Nanobody against Kurthia isochorismatase: what each substitution did to the modelled interface

The residue to notice at this site is a lysine near the start of the target chain. It is charged and flexible, and it sits beside a mostly greasy surface of leucine, methionine, alanine and valine, with several acidic residues around it. The target is isochorismatase from Kurthia (the sequence may be one domain of it), and the binder is a nanobody. Structures and outcomes alike were computed, not measured: a calculation judged whether each substitution helped, hurt or made no difference to binding.

Target: MTKEQFLAVMDDFVDGAIGEVALDESLQYVGVDSMRMMMAVEAFRASGSDVTFVELVRNPTLAAWMERIVK

Starting nanobody: QVQLVESGGSLVQPGGSLRLSCAASGRTLFVNTMGWFRQAPGKEREFVAAIVLYNGRTNYADSAKGRFTLSRDNTKNTVYLQMNSLKPDDTAVYYCAASDSLYPTTRPEEYDYWGQGTQVTVSS

Structure prediction before any mutation:
């Protein structure tokens, strides 16, 4: 998954605009709860990622998810 | 960690054009915005233009609007500043900068990486 694809997916899952989200900020502050994290896992896996839900909840930030998911 | 290399600065006559380039290398995962600032002698560094790499969103200073166009080539981690209708007031050292911000910020303190600068001189 490219950085461009990842950020496009995340823009749909955060409250407001992704441009307002700091990379090290908890995604929970921008509306990414457990249900949205599960939906995000499905979107990432549909794009070829092998990421799991447990991996995403461990450190729910754009920076951490980018390091795990962006090629 | 991230290196920025500018090129394309030159001497041109008023009304002329230049194209500046800035290539990013190193660990670029968090290079999300690239921008151009400029500094004339005796003046503070001022914002020129910025582009968010993933979606192409741009922001231009008023002095650049209509004359300068910022574009990107993500396959090369490179941005280009096309400068048209150049004026003597555009004479400055132009600095490339990079930020992890996902919006095209105008504030130099939000840019973590800076190039060495390239001189643009507009004179008769």

The lysine is target K3. In the starting model, binder residues T28, L29 and V31 in CDR1 all hydrogen-bond to it through their backbones, and N32 adds another hydrogen bond. F30 lies against target L23, A63, M66 and E67, while L29 covers M66, E67 and V70. R27 forms a salt bridge with E67. From CDR2, Y54 rests on E4, L7 and I18. From CDR3, L102 reaches L7, I18, G19 and L23, and D100 touches L23. Each trial below is compared with the working design, meaning the best one so far.

Trial 1 combined T28S and F30A in CDR1 with Y54F in CDR2. The modelled interface deteriorated sharply, and the working design stayed as it was. The binder could no longer be placed reliably, so there are no new contacts to read. F30A removes a large aromatic side chain that had covered L23, A63, M66 and E67, which may have hurt, but the three changes cannot be separated.

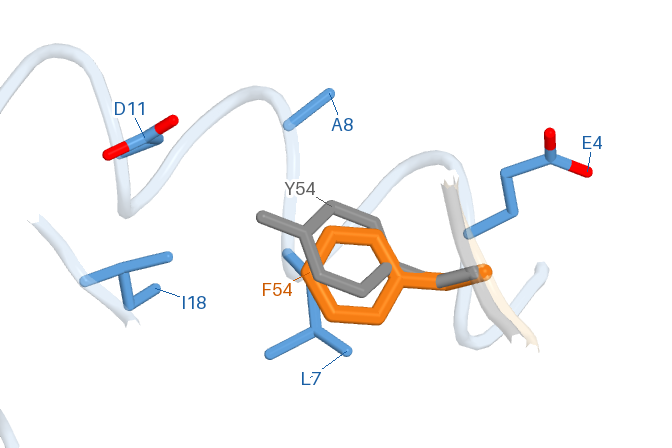
Close-up of Y54F laid onto the earlier design's pose, with the old side chain gray, the new one orange and target residues E4, L7, A8, D11 and I18 blue. Throughout, dashed lines are the polar contacts of just the one model drawn; the text counts only contacts that most of the models share.

Trial 2 brought together F30L in CDR1 and S101L and E109K in CDR3. By the score it was far inferior, and none of it was kept. Before the change, F30 was in the L23, A63, M66 and E67 pocket, while S101 and E109 had no lasting contact with the target. The new pose was too uncertain to show which substitution did the damage.

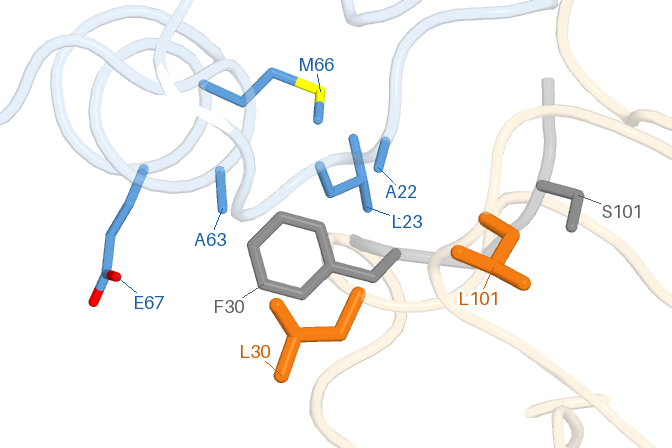
Close-up of F30L and S101L, with target residues A22, L23, A63, M66 and E67 drawn.

Trial 3 was a single substitution in CDR1, N32A. The modelled interface was much worse, and N32 stayed. N32 had been hydrogen-bonding to target K3. Alanine's short, nonpolar side chain cannot do that, which probably contributed, although no dependable pose came out to confirm it.

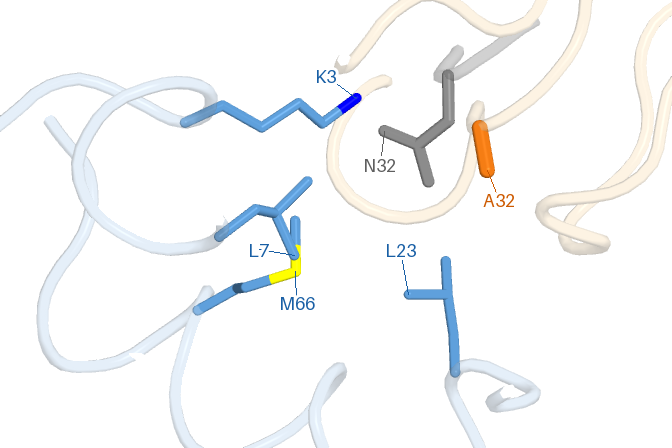
Close-up of N32A, with target residues K3, L7, L23 and M66 drawn.

Trial 4 changed the same residue to a larger one, N32L. The interface was superior by the score, and L32 joined the working design. The hydrogen bond to K3 gave way to contact with both K3 and L23. Elsewhere, Y54 picked up A8 and a hydrogen bond to D11, and framework residue N74 reached E4. A plausible reason is that leucine has enough greasy bulk to cover L23, which alanine lacks.

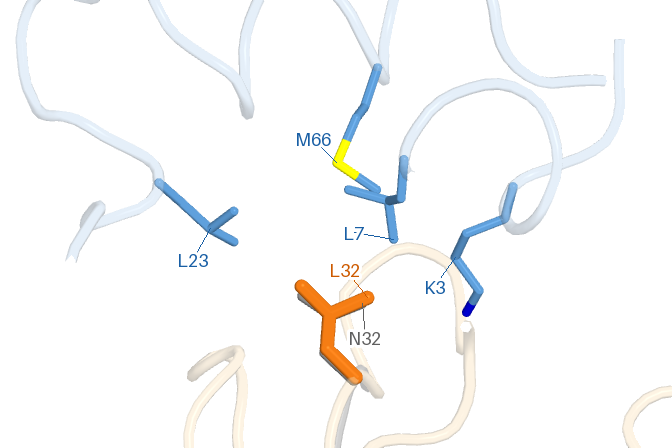
Close-up of N32L, with target residues K3, L7, L23 and M66 drawn.

Trial 5 was L53V, in CDR2. It was far inferior by the score and was dropped. L53 had no steady contact with the target beforehand, and the variant gave no trustworthy pose, so the contacts do not explain the loss.

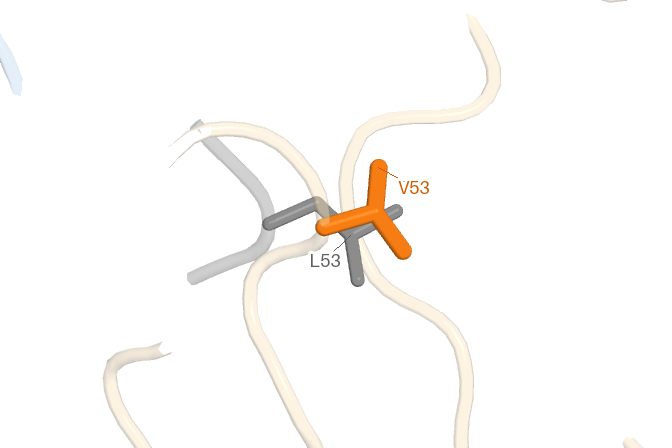
Close-up of L53V, where no target residue is close enough to be drawn.

Trial 6 joined F30Y in CDR1, L53W in CDR2 and E109R in CDR3. The modelled interface deteriorated badly, leaving the working design unchanged. Of the three original residues, only F30 had been touching the target, at L23, A63, M66 and E67. With the binder's placement now unclear, the blame cannot be assigned.

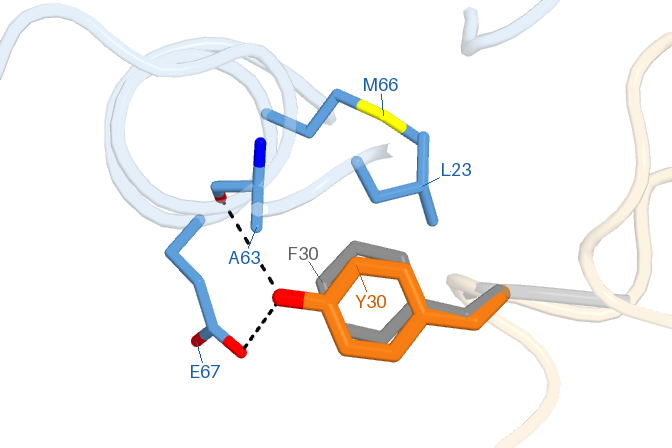
Close-up of F30Y, with target residues L23, A63, M66 and E67 drawn.

Trial 7 put Y54W in CDR2 together with Y103R and P108E in CDR3. The interface improved by the score, and all three were carried forward. Y54 had covered E4, L7, A8 and I18 and hydrogen-bonded to D11; W54 covered L7, A8, D11 and I18 without that bond. R103 lay against G19, where Y103 had made only slight contact, and L102 regained G19. N74 let go of E4, and position 108 touched nothing before or after. Tryptophan's larger aromatic surface suits this mostly greasy patch, but the gain belongs to the set.

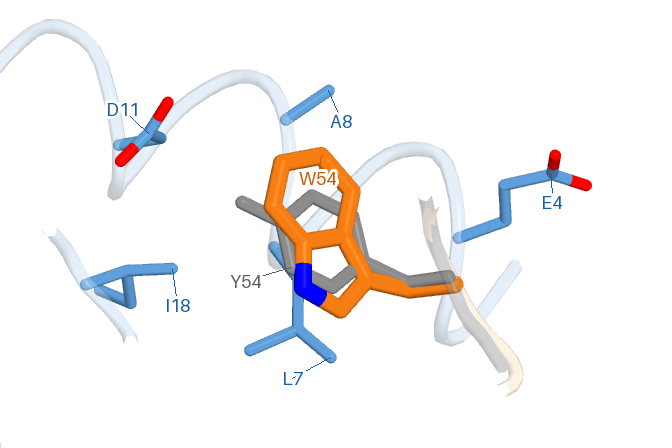
Close-up of Y54W, with target residues E4, L7, A8, D11 and I18 drawn.

Trial 8 tested L102P in CDR3. It ranked far below the working design, so L102 remained. That leucine had been resting on L7, I18 and G19. Proline is smaller and stiffens the backbone, so it may have disturbed both the contact and the loop's shape; the model offered no reliable pose to check.

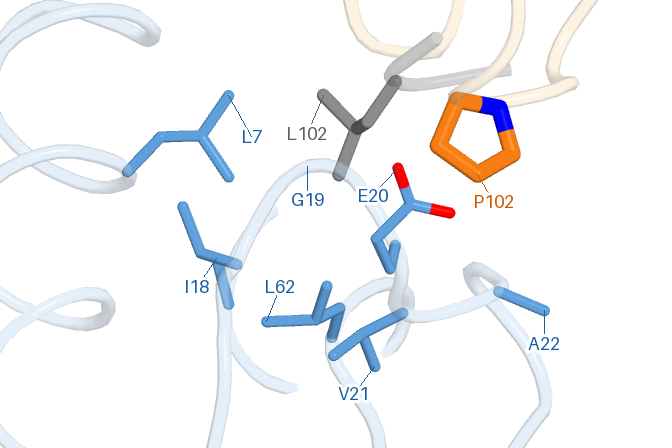
Close-up of L102P, with target residues L7, I18, G19, E20, V21, A22 and L62 drawn.

Trial 9 was E109R, late in CDR3. The modelled interface was essentially unchanged, and E109 was retained. Neither side chain made a steady contact with the target, which fits the flat result even though the charge was reversed.

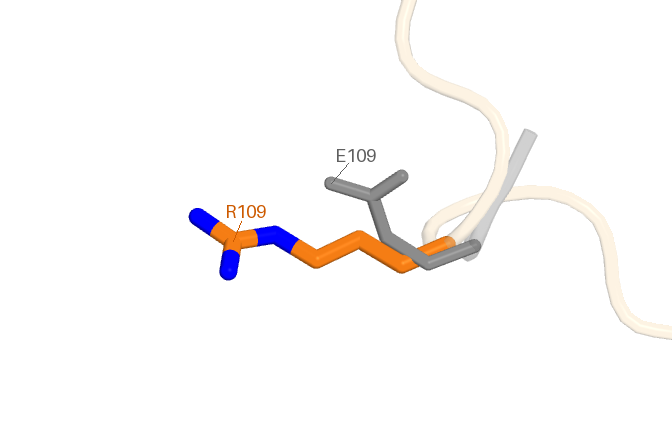
Close-up of E109R, where no target residue is close enough to be drawn.

Trial 10 returned a CDR1 position to its original residue, L32N. The score was about level, and the working design kept L32. N32 regained its hydrogen bond to K3 and gave up the leucine's contact with L23, while L102 reached L23 and R103 drew away from G19. One kind of contact seems to have offset the other. Leucine's earlier advantage therefore did not show clearly in this newer background.

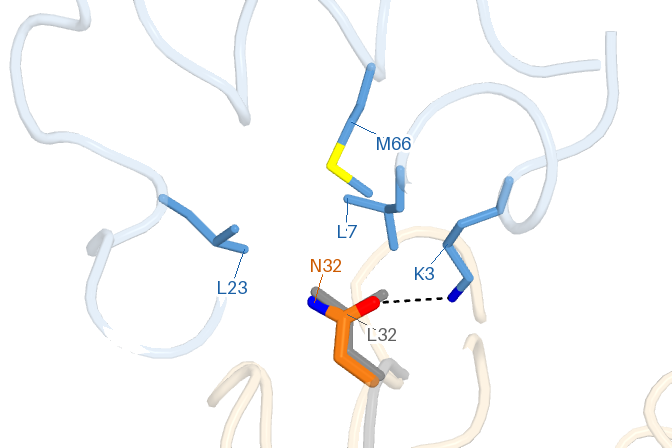
Close-up of L32N, with target residues K3, L7, L23 and M66 drawn.

Trial 11 changed a CDR3 residue, S101K. The interface was superior by the score, and K101 was adopted. Neither serine nor lysine had a lasting contact with the target, so the contacts do not explain the gain. A positive charge near a site with acidic residues such as E4, D11, E20 and E67 may help at a distance, but that is only a guess.

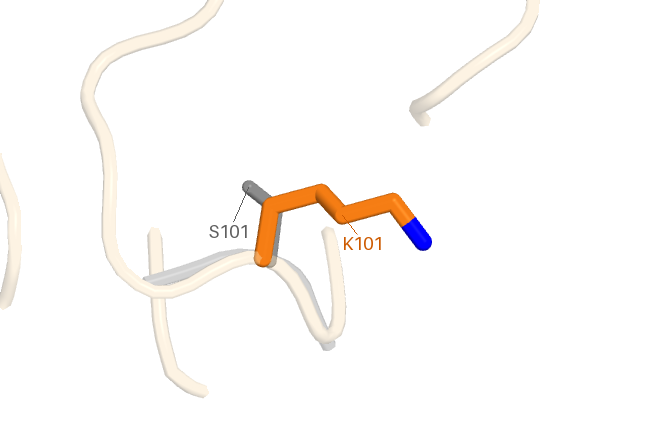
Close-up of S101K, where no target residue is close enough to be drawn.

Trial 12 was T28N in CDR1. The modelled interface became much worse, and T28 stayed. The backbone hydrogen bond from position 28 to K3 survived, and R27 even formed a salt bridge with E67. However, L29 swapped its backbone hydrogen bond to K3 for side-chain contact, F30 lost E67 and L32 lost K3. CDR1 seems to have shifted slightly, but these mixed changes do not account for so large a drop.

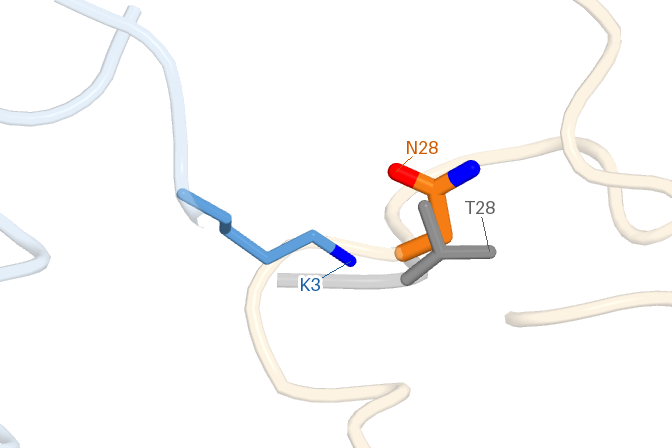
Close-up of T28N, with target residue K3 drawn.

Trial 13 combined L53I in CDR2 with L102D and R103H in CDR3. It was far inferior by the score, and nothing was kept. L102 had been covering L7 and I18, and R103 had only brushed G19 and E20. A charged aspartate is a poor match for the greasy L7 and I18, which is one likely cause, but the trial cannot isolate it and the pose was unreliable.

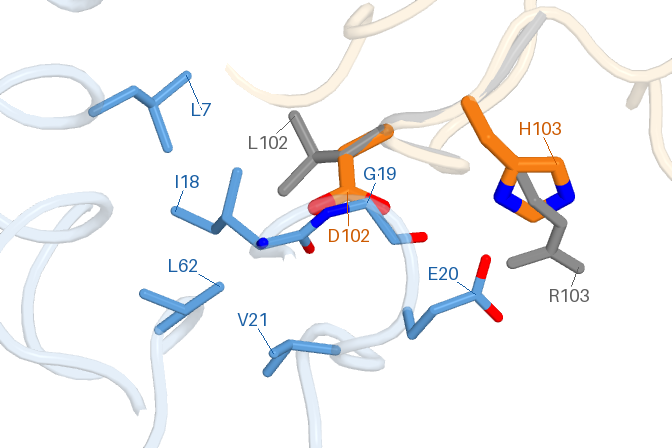
Close-up of L102D and R103H laid onto the earlier design's pose, with target residues L7, I18, G19, E20, V21 and L62 drawn.

Trial 14 was F30T in CDR1. The interface deteriorated, and F30 was retained. The phenylalanine had touched L23, A63, M66 and E67; threonine kept only L23, and D100 lost its own contact with L23. Threonine is probably too small and too polar to fill the space.

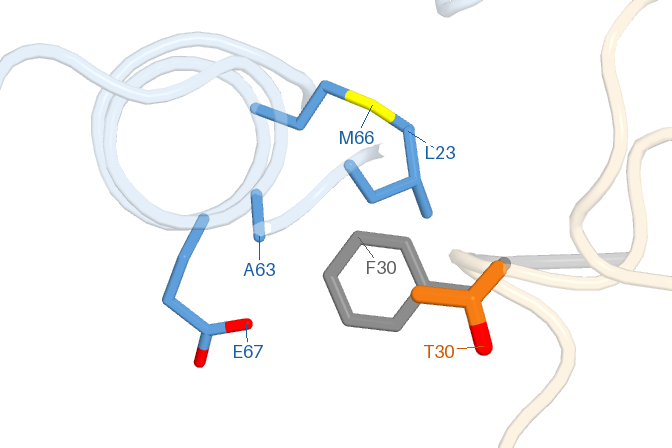
Close-up of F30T, with target residues L23, A63, M66 and E67 drawn.

Trial 15 tested L53N in CDR2. The score fell a long way, and L53 stayed. As before, this residue had no steady contact with the target and the variant had no dependable pose, so the cause remains unexplained.

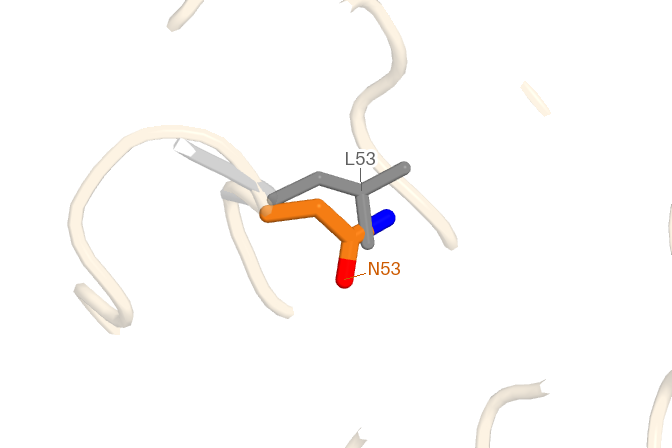
Close-up of L53N laid onto the earlier design's pose, where no target residue is close enough to be drawn.

Trial 16 was F30L, this time alone. It was inferior by the score, and the working design did not change. Leucine held on to L23 and M66 but lost A63 and E67. It is greasy like phenylalanine but smaller and not aromatic, so it probably covers less of the patch.

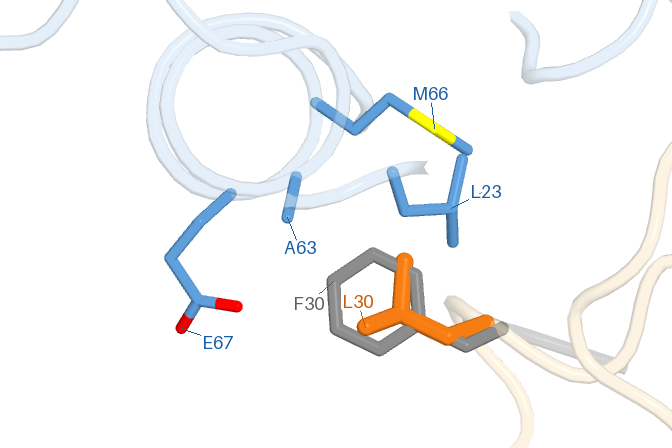
Close-up of F30L, with target residues L23, A63, M66 and E67 drawn.

Trial 17 paired R27S and F30Y in CDR1 with D100T in CDR3. The modelled interface was worse, and none of the three was adopted. Y30 kept L23, A63 and M66 and gained a side-chain hydrogen bond to the backbone of A63, but lost E67. T100 still touched L23, and position 27 had no steady contact either way. The added hydrogen bond did not rescue the set, and the contacts do not show which change cost most.

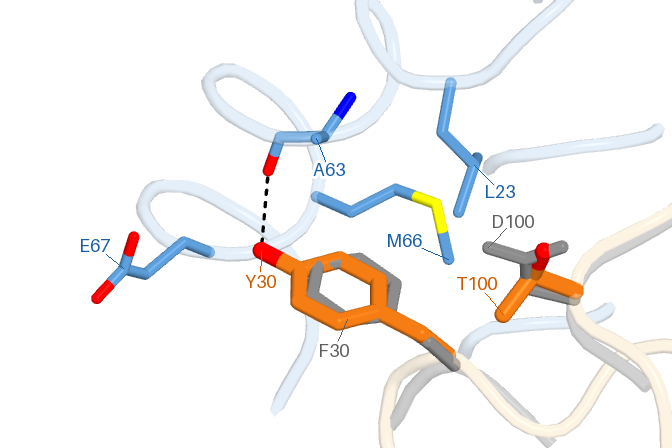
Close-up of F30Y and D100T, with target residues L23, A63, M66 and E67 drawn.

Trial 18 was L29T in CDR1. The interface was inferior by the score, and L29 stayed. Leucine had hydrogen-bonded to K3 through its backbone and covered M66, E67 and V70. Threonine kept only faint contact with K3 and M66, and L32 lost K3. A smaller, more polar side chain probably suits M66 and V70 less well.

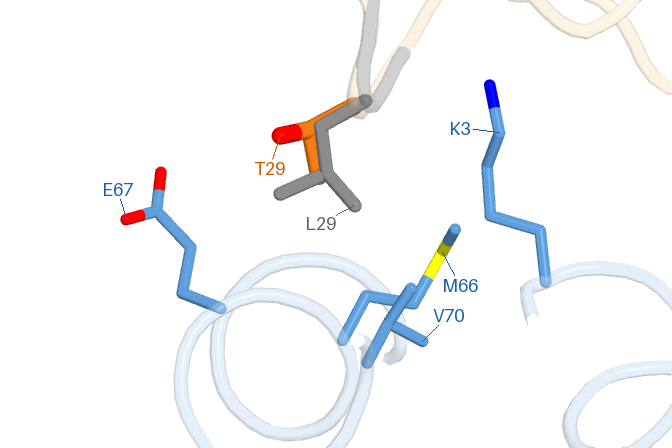
Close-up of L29T, with target residues K3, M66, E67 and V70 drawn.

The best design is therefore the one reached at trial 11, carrying N32L, Y54W, S101K, Y103R and P108E. Its modelled interface is far superior to the starting one by the score, and its predicted pose is confident.

Final nanobody: QVQLVESGGSLVQPGGSLRLSCAASGRTLFVLTMGWFRQAPGKEREFVAAIVLWNGRTNYADSAKGRFTLSRDNTKNTVYLQMNSLKPDDTAVYYCAASDKLRPTTREEEYDYWGQGTQVTVSS

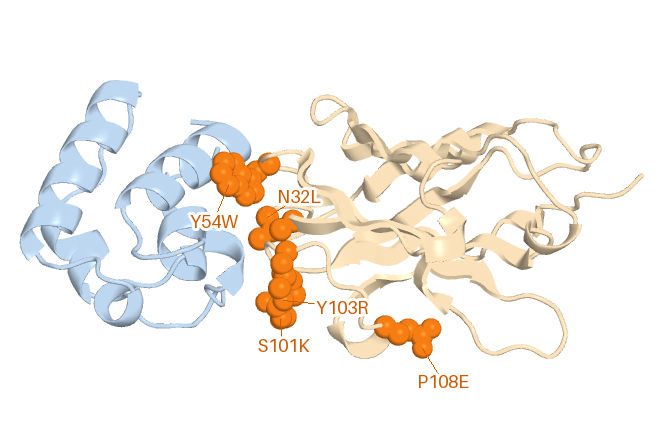
The whole final complex, with the target pale blue, the binder pale orange and the side chains that differ from the start shown as orange spheres.

What the predictions favor is a binder that holds K3 through the CDR1 backbone and covers the greasy surface with large side chains. Position 30 wants phenylalanine: leucine and threonine were each worse alone, and alanine and tyrosine appeared only in sets that failed. Position 29 wants a greasy residue such as leucine for M66 and V70. Position 28 is best left as threonine, since asparagine did badly even with its backbone hydrogen bond intact.

At position 32, either leucine against K3 and L23 or asparagine bonded to K3 can serve, while alanine did poorly. At position 54, a broad aromatic side chain suits L7, A8 and I18; tryptophan is in the best design, though it arrived with two other changes. Position 102 should stay leucine to cover L7 and I18. Avoid proline there, and be wary of aspartate, which was tested only in a failed set.

Residues that do not touch the target still matter. L53 should be left alone, because valine and asparagine each did great harm by themselves. Lysine at 101 was favored for reasons the contacts do not show, whereas 109 tolerated a reversed charge. Whether any of these nanobodies really binds is unknown.